# Helical Minibinder Recognition of a Rieske Domain

The starting design was a 92-residue minibinder that laid two helices against a Rieske domain-containing protein from the FCB group of bacteria. All structures and effects on binding were computed estimates, untested by experiment.

Target sequence: MSPFDLKAWMGGGSSPPEDDGRKFVRVGKVADLPPAAGKVVMVMAWDVGLFNCSGTFKAVENACPHNNRPIGTVEFDDEHVTCLWHGLRFAFDTGVCPEAVHYRVQTYTVKVIDDEIWVSAFPDDPEGDA

Starting binder sequence: SEKELQKLKKEQIELLREIFKLMREIKYLSDDPEVKAIVAKYKAISYAIMYMLLNIEIDSEEKAREIIAELKEIVKELEKLLKEVKEEKAKQ

Computed backbone of the complex, before any changes:
Amino acid sequence: MSPFDLKAWMGGGSSPPEDDGRKFVRVGKVADLPPAAGKVVMVMAWDVGLFNCSGTFKAVENACPHNNRPIGTVEFDDEHVTCLWHGLRFAFDTGVCPEAVHYRVQTYTVKVIDDEIWVSAFPDDPEGDA
Amino acid sequence: SEKELQKLKKEQIELLREIFKLMREIKYLSDDPEVKAIVAKYKAISYAIMYMLLNIEIDSEEKAREIIAELKEIVKELEKLLKEVKEEKAKQ
């Protein structure tokens, strides 16, 4: 399958949420990402880690600022994802690594509408230099 | 045609992905303020193009190809910058 899915990017199926003035892209269905599972999705021009944290969906940039490698989607809990390479953790709510607060990743807003998962088209703080 | 416009839009997005990958690698390799300023310029242009693609239907194949040409030029300039950054780092 192409790494870019135009239908998913364009929000096929449901109407995109826009209540907070931001655009969202559809990245999949809830049934395809069960609790305690994560996957990498493509949102606009970037790879985003998407996680089902006990029924709440969280999303962060899939690039570790420590070594510029993918963070991965294997080790996480309800509050943090753990990078594959050196074990740095990044909080889903802030993107900050608590062990080294100068490391930060971009966060994205996730909405679930009619069993479909939508991710904000742009990072929560696009001017941030993470 | 509509099929051709969809193909061109897919190419636009693929070029934008390459642009952001290049900018991230340059950011990782260099703290030089002049390099940061160049990357910031291309980030702003790329965000503007993405906002346009989300909010405006491009229904002219000629306009779509003009956007692709601009994106390819950005890729070329970022590839040149990345090469320069790598060469400077190798001298250290």
């Amino acid at each position: 399958m192409s790494p870019f899915d135009l239908k998913a990017w364009m929000g096929g199926g449901s109407s995109p949420p826009e209540d907070d003035g931001r655009k969202f892209v559809r990245v999949g269905k809830v049934a395809d990402l069960p609790p305690a599972a994560g996957k990498v999705v493509m949102v606009m021009a970037w790879d985003v880690g998407l996680f089902n944290c006990s029924g709440t969906f969280k999303a962060v940039e899939n690039a570790c600022p420590h070594n510029n490698r993918p963070i991965g989607t294997v080790e996480f809990d309800d509050e943090h994802v753990t990078c594959l390479w050196h074990g740095l953790r990044f909080a889903f709510d802030t993107g900050v690594c608590p062990e080294a607060v100068h490391y930060r990743v971009q966060t994205y807003t996730v909405k679930v509408i009619d069993d479909e998962i939508w991710v904000s088209a742009f990072p929560d703080d696009p001017e941030g230099d993470a | 045609s509509e099929k051709e416009l969809q193909k061109l839009k897919k190419e636009q997005i693929e070029l934008l992905r390459e642009i952001f990958k290049l900018m991230r690698e340059i950011k990782y390799l260099s703290d030089d303020p002049e390099v940061k300023a160049i990357v910031a310029k291309y980030k702003a242009i790329s965000y503007a193009i993405m906002y346009m693609l989300l909010n405006i239907e491009i229904d002219s194949e000629e306009k779509a190809r003009e956007i692709i040409a601009e994106l390819k030029e950005i890729v070329k300039e970022l590839e040149k910058l990345l090469k320069e950054v790598k060469e400077e780092k190798a001298k250290q």

On binder helix 1, Arg17 formed a salt bridge with target Asp47, Phe20 lay against target Ala45 and Trp46, and Arg24, Lys27 and Tyr28 reached target loops. On helix 2, Tyr47, Met50, Tyr51 and Leu54 gathered around target Phe122, at a hydrophobic patch that included Met44 and Trp46. Each candidate carried binder mutations and was compared with its parent sequence, the best design up to that point.

## 1. Gln6Asn, Glu14Met and Met50Ile

Binder Gln6 and Glu14 had no steady target contacts, while Met50 rested on target Met44, Ala45, Trp46 and Phe122. The predicted outcome of these mutations was a gain in binding, and the candidate became the parent sequence.

Ile50 kept those partners except Ala45, and Asn6 and Met14 made no lasting contact. Binder Leu54 gained target Ala121, although Lys27 lost its salt bridge. The less flexible isoleucine may have fitted the patch at a lower entropic cost, but its contribution was not isolated.

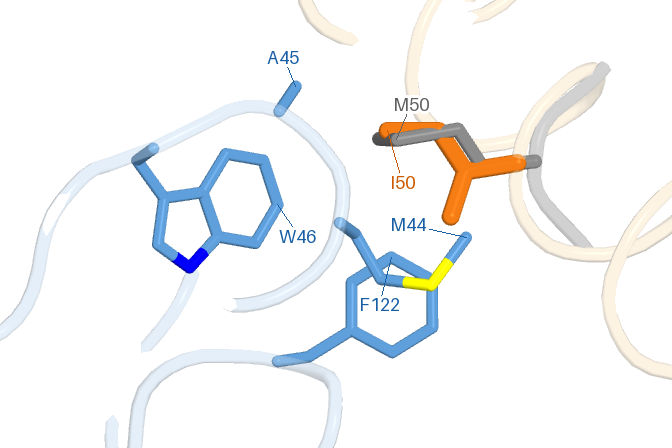
Met50Ile is shown with the old side chain in gray, the new one in orange, and target Met44, Ala45, Trp46 and Phe122 in blue. These views use one predicted model apiece and draw its polar contacts as dashes; the description keeps to bonds found in a majority of the models.

## 2. Ile13Val, Leu54Val and Asn55Asp

Binder Ile13 contacted target Phe4 and Trp9. Leu54 sat among target Lys23, Met44, Ala121 and Phe122, and Asn55 grazed Lys23. Relative to the parent sequence, predicted affinity was greatly lowered.

No reliable bound arrangement emerged. Shortening two hydrophobic side chains plausibly left gaps in the packing.

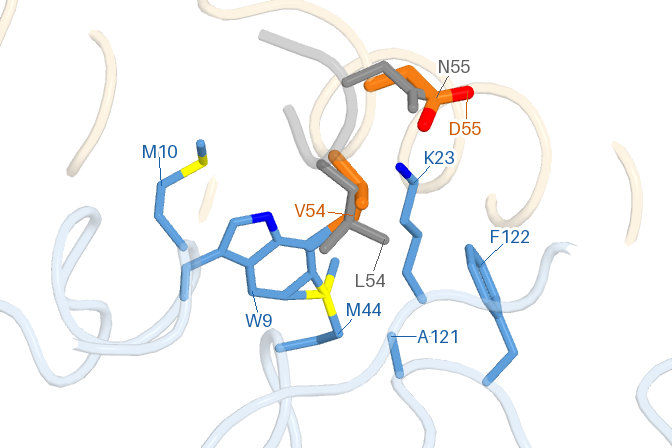
Leu54Val and Asn55Asp are shown with target Lys23, Met44, Ala121 and Phe122.

## 3. Ala40Glu, Ile50Arg and Leu54Glu

Binder Ala40 had no stable contact, whereas Ile50 and Leu54 both covered target Met44 and Phe122. Adding these mutations was expected to make binding much weaker.

The binder could not be placed with confidence. Charged groups shed water reluctantly, and this largely nonpolar patch probably offered too little in return.

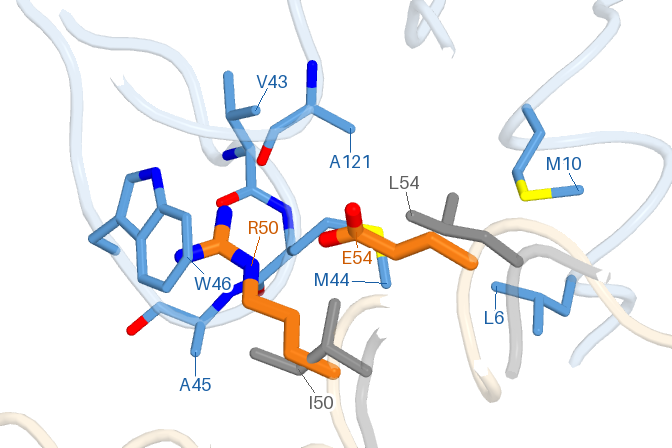
Ile50Arg and Leu54Glu, laid onto the parent's pose, are shown with target Met44, Trp46 and Ala121.

## 4. Tyr51Phe and Leu54Phe

Binder Tyr51 leaned on target Phe122, as did Leu54 from its place between target Lys23, Met44 and Ala121. Owing to these mutations, the modeled complex weakened sharply.

Its geometry was left uncertain. A rigid ring at position 54 may have been too bulky, though loss of the tyrosine hydroxyl could also have mattered.

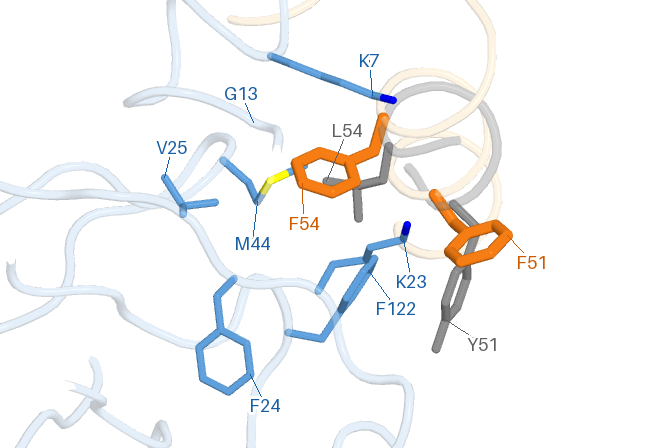
Leu54Phe and Tyr51Phe are shown with target Lys23, Met44 and Phe122.

## 5. Lys10Asp, Glu25Ser and Leu53Arg

Binder Lys10 lay on target Phe4, Glu25 brushed target Asn68, and Leu53 had no steady partner. The computed outcome was no real change in binding, and the parent sequence was retained.

The pose shifted. Asp10 lost Phe4, Ser25 still brushed Asn68, and Arg53 just reached target Met44. Binder Lys43 gained a hydrogen bond to the backbone of target Gly128. These positions seemed peripheral enough to tolerate polar replacements.

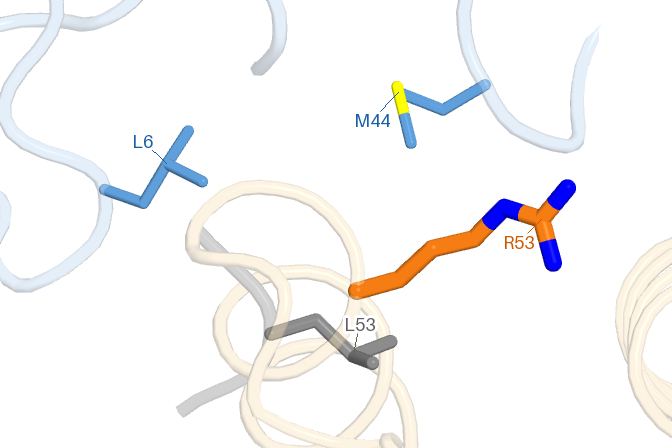
Leu53Arg is shown with target Leu6 and Met44.

## 6. Asn6Leu, Arg17Leu and Phe20Ile

Binder Asn6 was free of steady contacts. Arg17 lay across target Met42 and Ala45 and paired with Asp47, while Phe20 covered target Ala45 and Trp46. Compared with the parent sequence, predicted affinity fell steeply.

No dependable pose was found. Leucine could not replace the salt bridge, a likely cost, and the lost aromatic ring may have added to it.

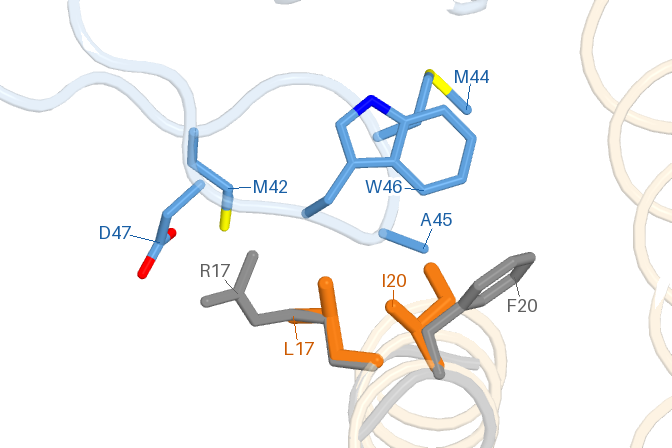
Arg17Leu and Phe20Ile, laid onto the parent's pose, are shown with target Met42, Ala45, Trp46 and Asp47.

## 7. Lys43Glu, Tyr47Leu and Ile50Gln

Binder Lys43 bonded to the backbone of target Pro126 and paired with Asp129. Tyr47 contacted target Trp46, Phe122 and Pro126, beside Ile50 on the hydrophobic patch. With these mutations, binding was predicted to be far weaker.

The binding mode was unresolved. Glu43 would have faced an acidic target tail, while the other mutations reduced nonpolar coverage, so several penalties may have combined.

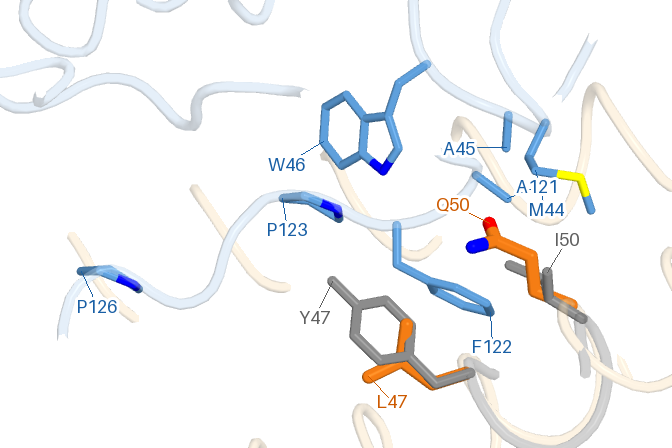
Ile50Gln and Tyr47Leu are shown with target Met44, Trp46, Phe122 and Pro126.

## 8. Glu25Asp, Lys27Met and Ile50Val

Binder Glu25 skimmed target Asn68, Lys27 hydrogen-bonded to the backbone of target Asp129, and Ile50 spanned target Met44, Trp46 and Phe122. These mutations greatly weakened the predicted complex.

No trustworthy structure resulted. Methionine could not donate the lysine's hydrogen bond, and valine probably covered less of the patch.

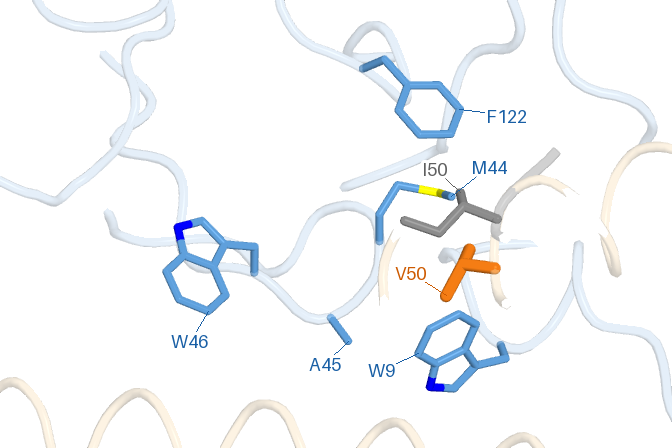
Ile50Val is shown with target Met44, Trp46 and Phe122.

## 9. Leu16Tyr and Lys36Glu

Binder Leu16 only grazed target Ala45, and Lys36 had no persistent contact. The predicted outcome was a large loss of binding.

The model settled on no convincing pose, which such sparse contacts did not explain. Tyrosine may have crowded the interface or disturbed the binder's own fold.

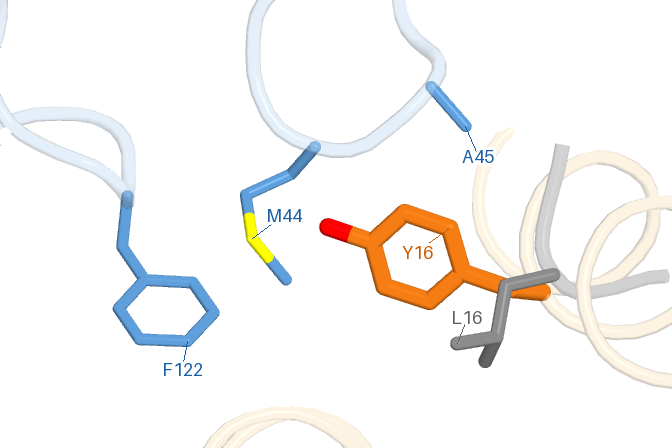
Leu16Tyr is shown with target Met44, Ala45 and Phe122.

## 10. Ile50Val and Tyr51His

Binder Ile50 touched target Met44, Trp46 and Phe122, and Tyr51 shared Phe122. Relative to the parent sequence, computed affinity was lowered.

Val50 no longer reached Trp46, His51 scarcely met Phe122, and binder Lys43 lost its hydrogen bond to target Pro126. The smaller side chains apparently left the target's aromatic rings less well covered.

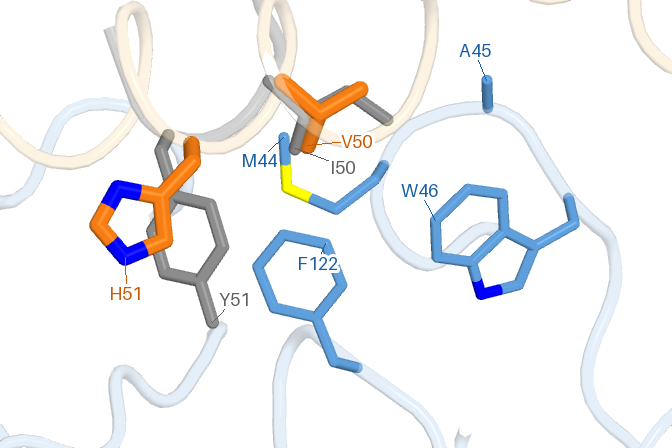
Ile50Val and Tyr51His are shown with target Met44, Trp46 and Phe122.

## 11. Phe20Asn and Asn55Asp

Binder Phe20 rested against target Ala45 and Trp46, while Asn55 lightly touched target Lys23. Adding these mutations was expected to make binding tighter, and both passed into the parent sequence.

Asn20 hydrogen-bonded to Trp46 and the Ala45 backbone, and Asp55 formed a salt bridge with Lys23. Binder Arg24 also paired with target Glu61, though Lys27 lost its backbone bond. Well-matched polar groups evidently could suit the border of the patch. Asp55 had also appeared in candidate 2, which cast suspicion on the valines there.

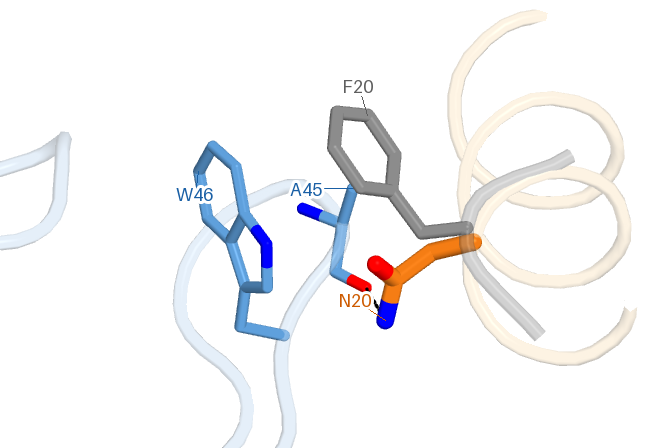
Phe20Asn is shown with target Ala45 and Trp46.

## 12. Arg17Tyr, Asn20Met and Asp59Glu

Binder Arg17 paired with target Asp47 and hydrogen-bonded to the Trp46 backbone. Asn20 bonded to target Ala45 and Trp46, and Asp59 had no steady partner. Owing to these mutations, the modeled complex weakened severely.

Its arrangement could not be established. Tyrosine lacked the positive charge and methionine the amide, which probably dismantled this polar network.

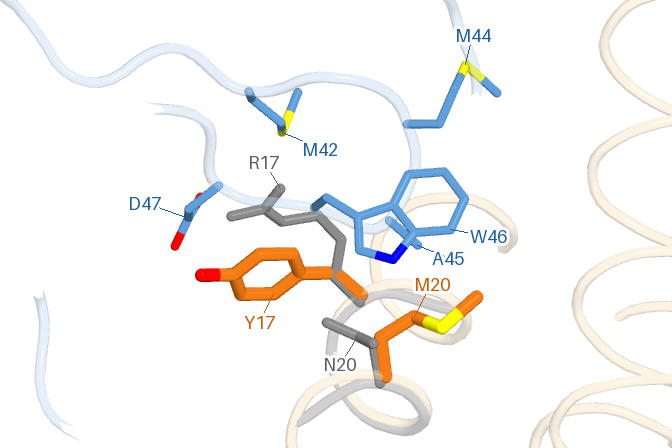
Arg17Tyr and Asn20Met, laid onto the parent's pose, are shown with target Ala45, Trp46 and Asp47.

## 13. Lys9Arg and Ile50Gln

Binder Lys9 lay against target Phe4, and Ile50 against target Met44, Trp46 and Phe122. The computed outcome was a loss of binding.

Arg9 merely brushed target Leu6, Gln50 lost Trp46, and binder Ile13 parted from target Trp9. A polar amide likely suited the patch poorly, though loosened packing along helix 1 may have contributed.

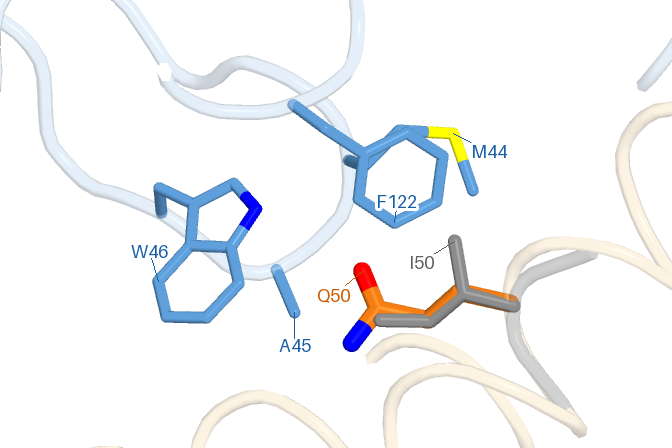
Ile50Gln is shown with target Met44, Trp46 and Phe122.

## 14. Ile50Leu and Ile56Gly

Binder Ile50 occupied the hydrophobic patch, and Ile56, in a loop, contacted target Ser2. Against the parent sequence, predicted affinity was reduced.

Leu50 kept the patch contacts and added target Ala45, while Gly56 had no steady partner. The pose shifted, with binder Tyr28 exchanging target Asn67 and Asn68 for Pro65, and Lys9 leaving target Phe4. Leucine's different branching may have reseated the binder, so covering the patch was perhaps insufficient without the matching shape.

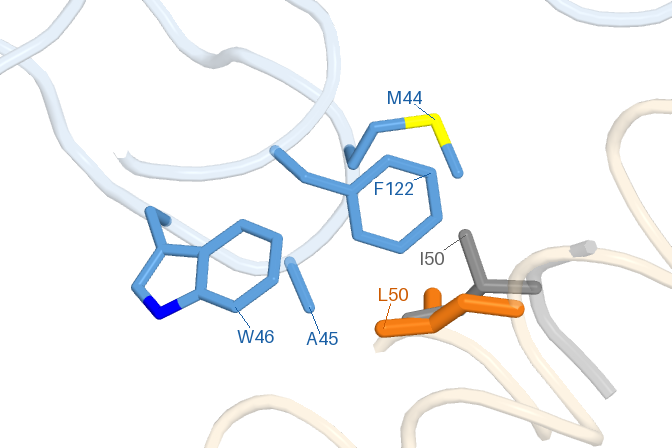
Ile50Leu is shown with target Met44, Ala45, Trp46 and Phe122.

## 15. Lys10Arg, Arg17Thr and Ile56Glu

Binder Lys10 touched target Trp9, and Ile56 target Ser2. Arg17 engaged target Met42, Ala45, Trp46 and Asp47. Adding these mutations was predicted to make binding much weaker.

Arg10 moved to target Pro3, and Glu56 grazed target Lys7. Thr17 only skimmed target Met44 and Ala45, leaving no salt bridge to Asp47, and binder Arg24 lost its pairing with target Glu61. As in candidates 6 and 12, removal of Arg17 was a probable cause.

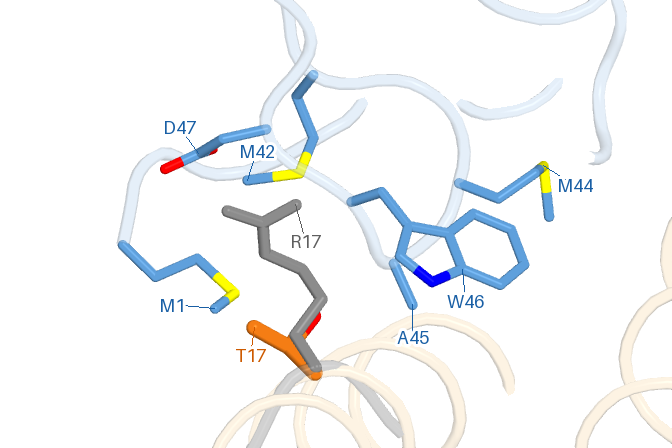
Arg17Thr is shown with target Met44, Ala45, Trp46 and Asp47.

## 16. Lys10Phe, Gln12Ile and Ile56Gly

Binder Lys10 rested on target Trp9, Gln12 had no steady contact, and Ile56 met target Ser2. Owing to these mutations, the modeled complex strengthened, and the candidate became the parent sequence.

Phe10 settled against target Phe4, while Ile12 and Gly56 made no lasting contact. Binder Lys9 moved from target Phe4 to Leu6, Met14 gained target Met42, and Leu54 gained target Met10. Better packing against the target's hydrophobic N-terminal segment was a plausible reason. The tolerance of Gly56 here pointed toward Leu50 as the liability in candidate 14.

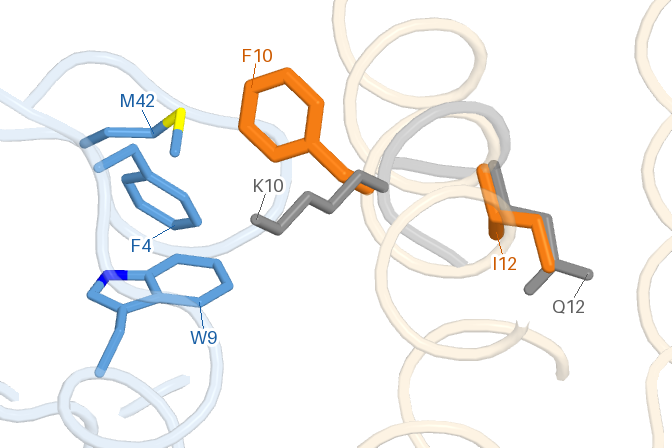
Lys10Phe and Gln12Ile are shown with target Phe4, Trp9 and Met42.

## 17. Arg24Leu and Leu54Ile

Binder Arg24 paired with target Glu61, lay on Ala63 and hydrogen-bonded to Asn68. Leu54 nestled among target Met10, Lys23, Met44, Ala121 and Phe122. The predicted outcome was a loss of binding.

Leu24 only brushed the arginine's former partners, and Ile54 lost Ala121. Either the missing polar bonds or the altered branching could have been responsible.

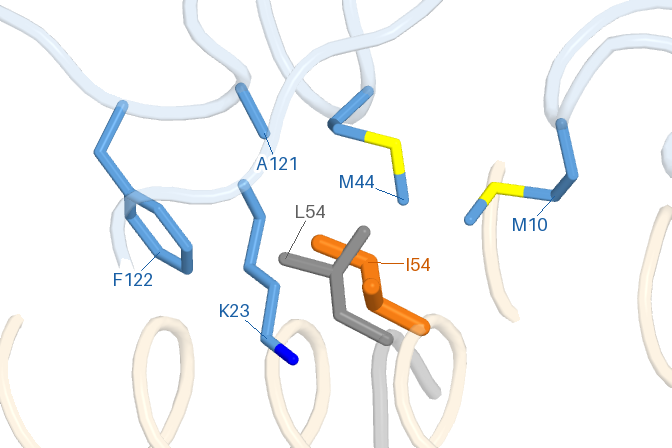
Leu54Ile is shown with target Met10, Lys23, Met44, Ala121 and Phe122.

## The resulting design

Candidate 16 was best overall, with a confidently modeled interface and predicted binding far better than that of the starting design. It carried Gln6Asn, Lys10Phe, Gln12Ile, Glu14Met, Phe20Asn, Met50Ile, Asn55Asp and Ile56Gly.

Final binder sequence: SEKELNKLKFEIIMLLREINKLMREIKYLSDDPEVKAIVAKYKAISYAIIYMLLDGEIDSEEKAREIIAELKEIVKELEKLLKEVKEEKAKQ

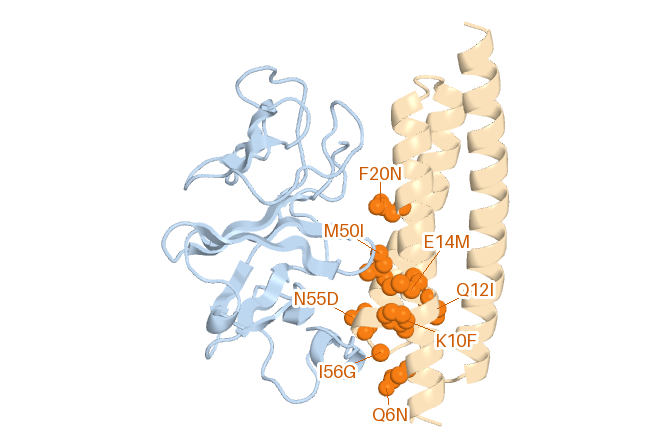
The final complex is shown with the target in pale blue, the binder in pale orange and side chains that differ from the start as orange spheres.

## What the predictions favored

Because mutations always came in groups, individual preferences remained inferences. The predictions favored a closely fitted hydrophobic center, with binder Ile50 and Leu54 on target Met44 and Phe122, flanked by aromatic Tyr47 and Tyr51. Nonpolar Phe10, Ile13 and Met14 extended the packing to target Phe4, Trp9 and Met42.

Around this center they favored complementary polar groups. Binder Arg17, Arg24 and Lys27 supplied positive charges for target Asp47, Glu61 and Asp129, respectively, and binder Asp55 a negative charge for target Lys23. Binder Asn20 hydrogen-bonded to target Trp46, and Lys43 to the backbone of target Pro126.

The changes to avoid, on these predictions, were replacing binder Arg17, stripping the charge from Arg24, making position 43 acidic, and putting polar or smaller side chains at 50 or 54. Even exchanging leucine and isoleucine at those two positions accompanied weaker predicted binding, suggesting that the patch selected for shape as well as hydrophobicity.